Student: What is the target?

Tutor: A bacterial methylated-DNA--[protein]-cysteine S-methyltransferase, a DNA repair protein. The site lies toward its C-terminal end, across loop and helix.

Student: Here is the target sequence: MNSLSARIIEAVRSVPYGSVATYGDIAFLAGHPKAARRVARLLHSSSASLQLPWHRVVGSQGKILLKGAGFDEQKRRLQAEGVIVDTQGRIDLELYRAKSADEGPLI

And the starting nanobody, numbered sequentially along the chain: EVQLVESGGGLVQAGESLRLSCAASGSISNIEIMGWYRQPPGKQREGVAAINTDDTIKYAESVKGRFAISKANAKNTVYLQMNSLRPEDTAVYYCKVYGDDDEYWGQGTQVTVSS

Folding the sequences together gives this model.
């Protein structure tokens, strides 16, 4: 799997437990920095079958973009990992944005 | 109107400790999250620590094991105990409070750690 989809999957899986990345972060890591919508579509269509940690991917302001049941489920999964999520679904990127210890920040 | 009053900053030697406090006053009734942020000279502001109502705590990796956040709910006050201070901890430290669907920031207090 050497497609853009494969690189997106790899990037999503690289987000550590208890951390988050934005859709743009994932697109950038996949080598296609303008492909955030494709990241969102792939996560929507394939996360269950591929067991992706989709809940660790949030909007550019650190906000959960899903609505309704999706919002509740993402919030629940993040909280189970010790992530502080406010009532508006915001996560503080200054504290939670994923970084590679050996390679520096994702962005 | 909501006011955040920060105190405890100053000039210290490397290896020493400081304790910051920040009291939220005024018409804020539902504080969800309290935290500390810092801006080192010439750098972007960064998160240091945060605590929410159920005592979930997050620290920046650079301060884990040296800094401790705590709160006194009855006083709407958050504290930052800063131990084993290093010159790299030199920054203006800001308190942030999120509550009533709004975010409030303190004016900042200078912490300077000399070698």

What holds them together?

Tutor: The binder's CDRs meet target I84, D86, T87, Q88, L95 and Y96, while its framework Y37 hydrogen-bonds to target D92 and its R45 forms a salt bridge with target E94. All structures and outcomes here are computed, not measured.

Student: Should I prioritize E32->L with Y59->F?

Tutor: No, predicted binding falls sharply. In CDR1, E32 hydrogen-bonds to target T87, including its backbone, which leucine's side chain cannot do. In CDR2, Y59 only grazes target L95. The mutant has no reliable placement, so new contacts are unknown.

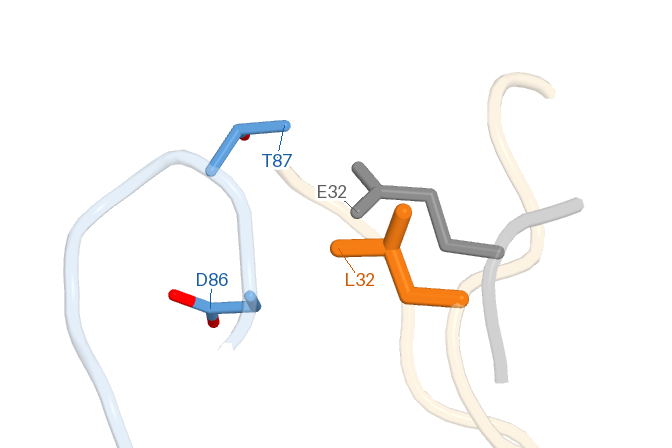
E32->L beside target D86 and T87, with the old side chain gray, the new one orange and target residues blue. These views use one predicted model apiece and draw its polar contacts as dashes; a bond that most other predictions lack is treated as absent in the text.

Student: What is the expected outcome of N52->D with T56->S?

Tutor: Probably much weaker binding, with no dependable pose. Both CDR2 residues rest against target I84. Aspartate adds charge and serine removes a methyl group beside that hydrophobic side chain; either could matter.

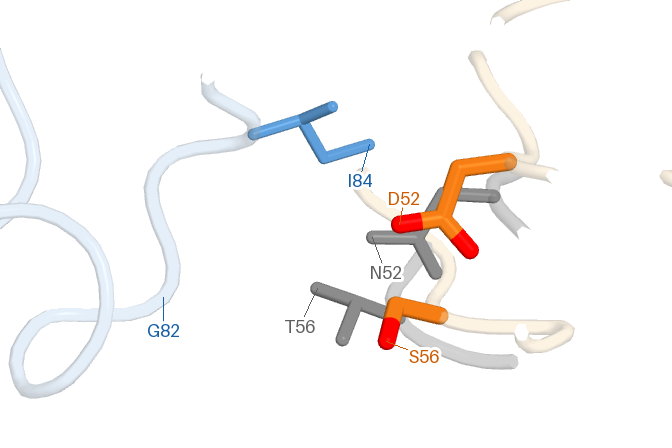
N52->D and T56->S near target G82 and I84.

Student: Does A50->W with N52->I bind better or worse?

Tutor: Far worse, the prediction says. A50 in CDR2 just reaches target I84 and L95, so tryptophan may not fit. Isoleucine also replaces N52's polar amide beside I84.

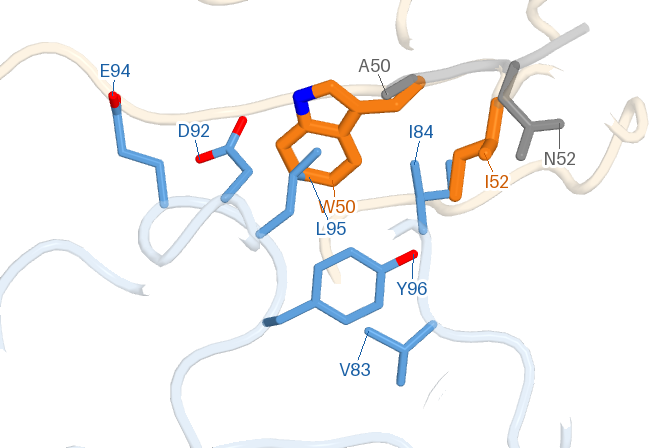
A50->W and N52->I overlaid on the earlier pose, near target I84, L95 and Y96.

Student: Is A50->D with Y98->S worth prioritizing?

Tutor: No, modelled binding drops steeply. Aspartate would put a charge near hydrophobic target I84 and L95, while serine removes the CDR3 ring lying against target D86.

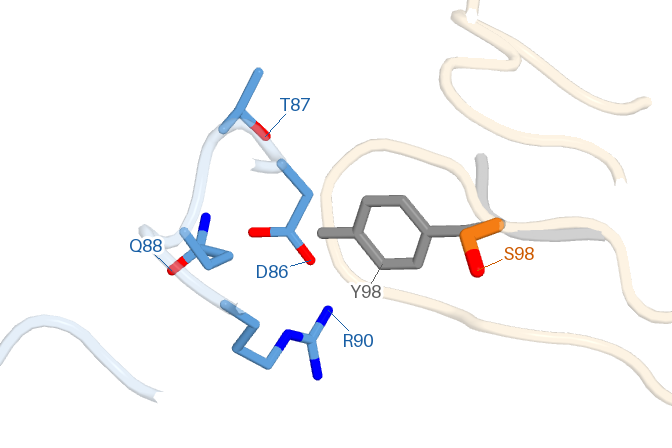
Y98->S overlaid on the earlier pose, near target D86 and Q88.

Student: What should I expect from N52->D, G99->A and E103->L?

Tutor: Probably greatly diminished binding. N52 meets target I84, but G99 and E103 in CDR3 have no lasting target contacts. Losing glycine's flexibility might reshape the loop, though the contacts don't settle it.

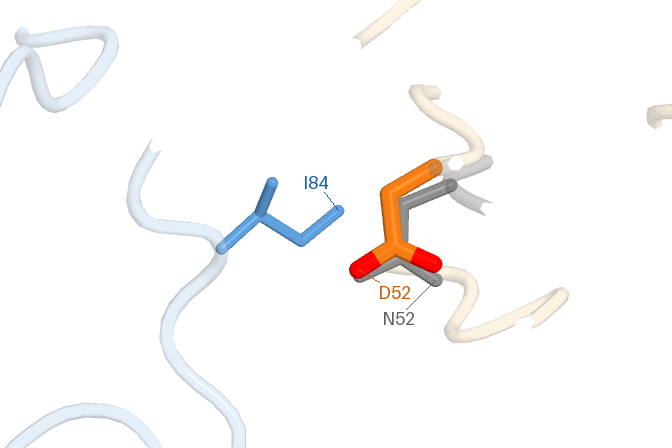
N52->D beside target I84.

Student: Would N52->D, Y98->F and D101->G be better or worse to order?

Tutor: Better; predicted binding improves, and this becomes the current lead. D52 keeps the contact with target I84. F98, lacking tyrosine's hydroxyl, lies against target Q88 as well as D86. G101 gives up the aspartate's hydrogen bond to Q88 and only brushes it. Removing a negative charge near acidic D86 may help, but no mutation earns the credit alone. Evidently D52 is tolerated in this combination.

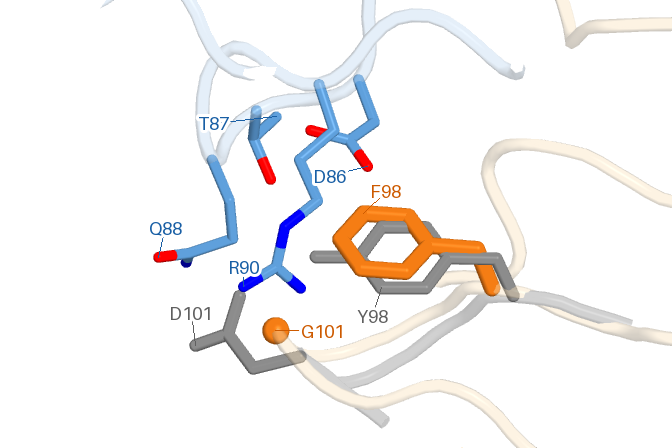
Y98->F and D101->G near target D86, T87 and Q88.

Student: Building on that, should I prioritize K96->M with F98->V?

Tutor: No, computed binding falls far below the current lead's. Methionine cannot keep the salt bridge from K96 in CDR3 to target D92, and valine offers much less surface to D86 and Q88.

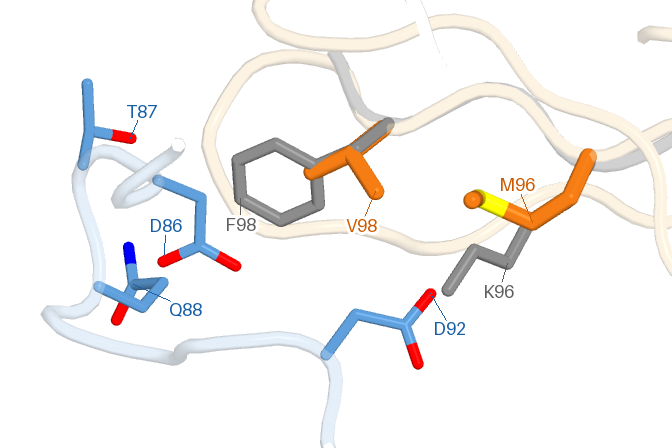
F98->V and K96->M overlaid on the earlier pose, near target D86, Q88 and D92.

Student: What is expected of E32->Q, I33->L and D52->N?

Tutor: Probably much poorer binding, with no trustworthy pose. Glutamine removes the charge beside target T87, leucine reshapes the CDR1 contact with I84 and D86, and asparagine restores the original neighbor of I84. These mild substitutions don't readily explain so large a loss.

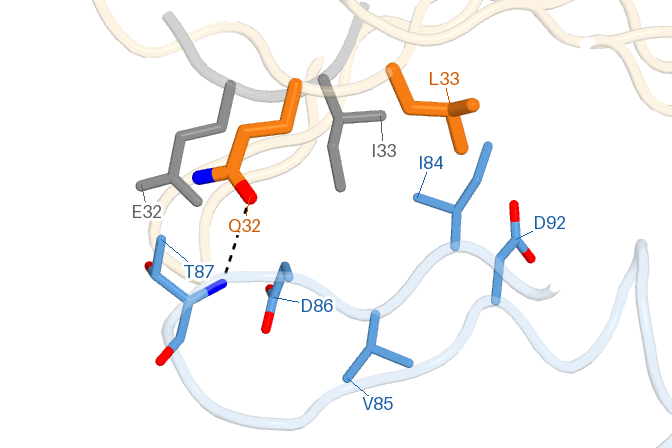
E32->Q and I33->L near target I84, D86 and T87.

Student: Is I51->D with G101->S better or worse?

Tutor: Much worse, as modelled. I51 in CDR2 only skims target I84, as G101 does Q88. This isoleucine usually faces the nanobody's core, so a charge might unsettle the fold; serine might also constrain CDR3.

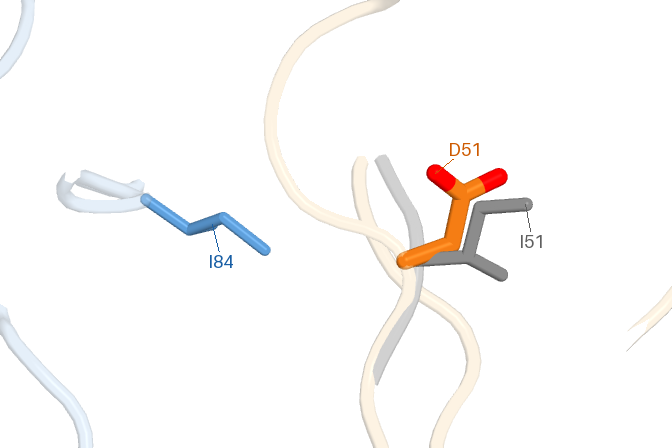
I51->D overlaid on the earlier pose, near target I84.

Student: Does K96->N with G101->L deserve priority?

Tutor: No, predicted binding plunges. Short, neutral asparagine cannot form the salt bridge to target D92, and leucine may crowd Q88.

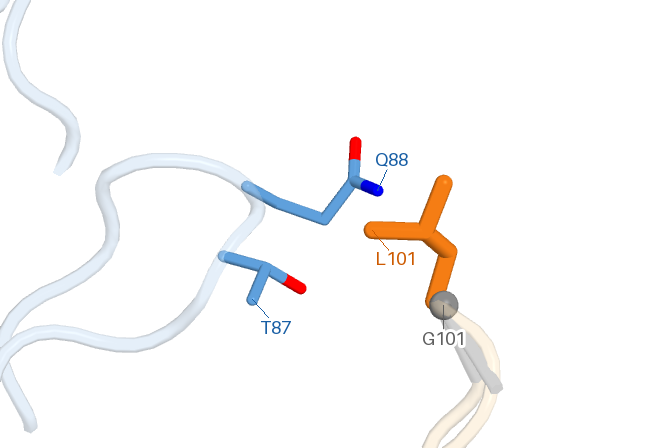
G101->L overlaid on the earlier pose, near target T87 and Q88.

Student: What is the likely result of A50->V, K96->N and F98->S?

Tutor: A large expected loss of binding. The charge facing target D92 and the ring against D86 and Q88 both go, while valine adds bulk near I84 and L95.

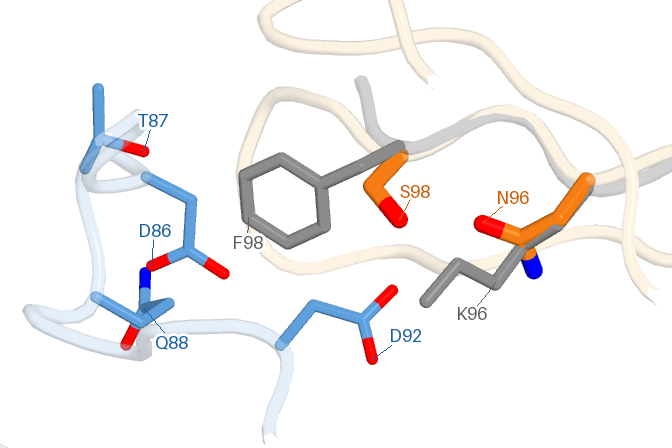
F98->S and K96->N overlaid on the earlier pose, near target D86, Q88 and D92.

Student: Would E32->S, K58->M and F98->Y bind better or worse?

Tutor: Far worse, by prediction. Serine may be too short to reach target T87. K58 in CDR2 lies along target L95 and Y96; methionine keeps similar length but no charge. Tyrosine returns a hydroxyl near D86. Without a credible pose, the cause stays open.

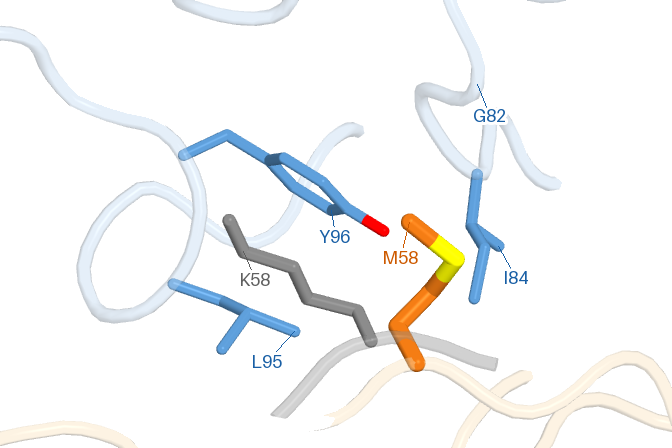
K58->M near target L95 and Y96.

Student: Should I prioritize I51->V, K58->S and Y59->A?

Tutor: No, modelled binding falls heavily. All three side chains shrink. Serine loses the long chain against target L95 and Y96, plausibly costing more than trimming the light contacts of I51 with I84 and Y59 with L95.

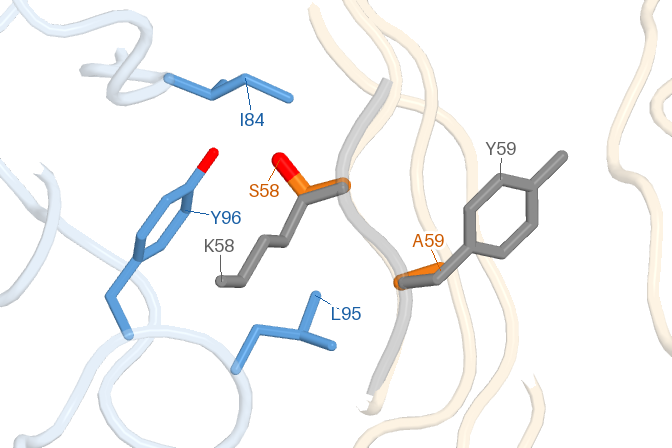
K58->S and Y59->A overlaid on the earlier pose, near target L95 and Y96.

Student: What do you expect from T56->W with K58->L?

Tutor: Probably far weaker binding. Tryptophan may be too large where threonine meets target I84. Leucine is hydrophobic enough for L95 and Y96, but lacks lysine's reach and charge.

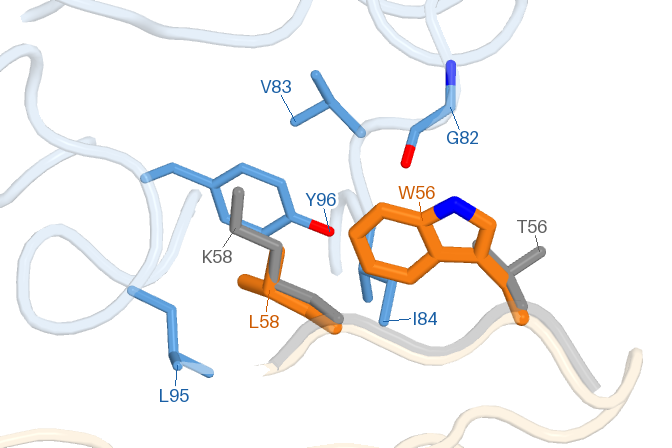
T56->W and K58->L overlaid on the earlier pose, near target I84, L95 and Y96.

Student: Are E32->Y, T56->Y and G101->Y together better or worse?

Tutor: Much worse in the prediction. Large rings replace the hydrogen-bonding glutamate at target T87 and small residues at I84 and Q88, so crowding is plausible.

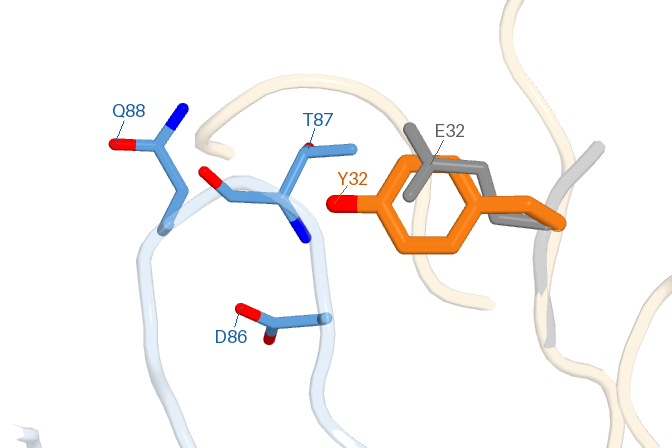
E32->Y overlaid on the earlier pose, near target D86, T87 and Q88.

Student: Should I give I51->V with E103->Y priority?

Tutor: Yes, predicted binding rises, making this the current lead. V51 grazes target I84 just as isoleucine does. E103 has no steady contact, whereas Y103 hydrogen-bonds to target D86, although E32 loses its bond to the T87 backbone. Replacing an acid with a hydrogen-bond donor suits D86 and probably drives the gain, but the mutations aren't separated.

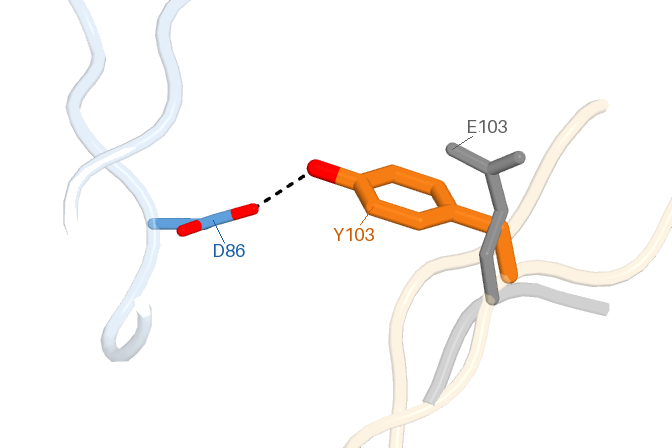
E103->Y beside target D86.

Student: What is the expected outcome of F98->Y with Y103->K?

Tutor: Probably a steep loss of binding. Neither new residue holds a steady target contact, so the ring contacts with D86 and Q88 and the hydrogen bond to D86 vanish. E32 regains its bond to the T87 backbone, apparently without compensating. Y98 does contact D86 in the starting design, so context seems to matter.

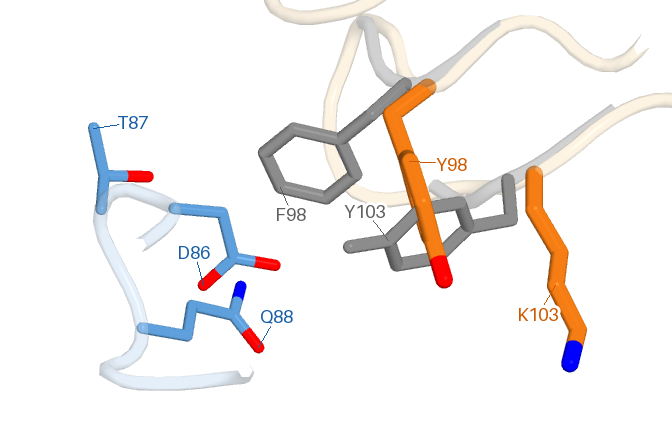
F98->Y and Y103->K near target D86, T87 and Q88.

Student: Which design is best overall?

Tutor: The one carrying I51->V, N52->D, Y98->F, D101->G and E103->Y, predicted to bind far better than the start, with a confidently modelled interface: EVQLVESGGGLVQAGESLRLSCAASGSISNIEIMGWYRQPPGKQREGVAAVDTDDTIKYAESVKGRFAISKANAKNTVYLQMNSLRPEDTAVYYCKVFGDGDYYWGQGTQVTVSS

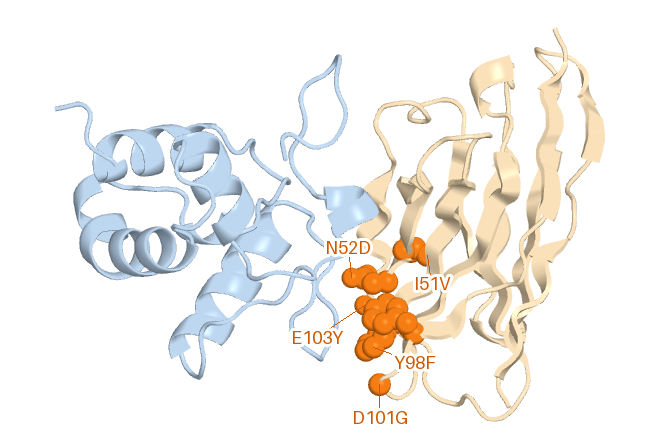
The final complex, with the target pale blue, the binder pale orange and side chains differing from the start as orange spheres.

Student: So what does this target want from a binder?

Tutor: The predictions favor complementary partners for its acids: binder K96 and Y37 at target D92, R45 at E94, and the donor Y103 at D86. They favor the F98 ring against target D86 and Q88, E32 hydrogen-bonding to T87, and long K58 along L95 and Y96. Modest side chains, binder I33, D52 and T56, surround target I84. In the final model, binder G47 and G101 also hydrogen-bond through their backbones to target E94 and Q88, respectively.

Since mutations always come in groups, the cautions are inferences. The predictions discourage neutralizing binder K96, replacing E32 or K58, removing the ring at 98, putting charge at 50 or 51, and adding bulk at 50, 56 or 101.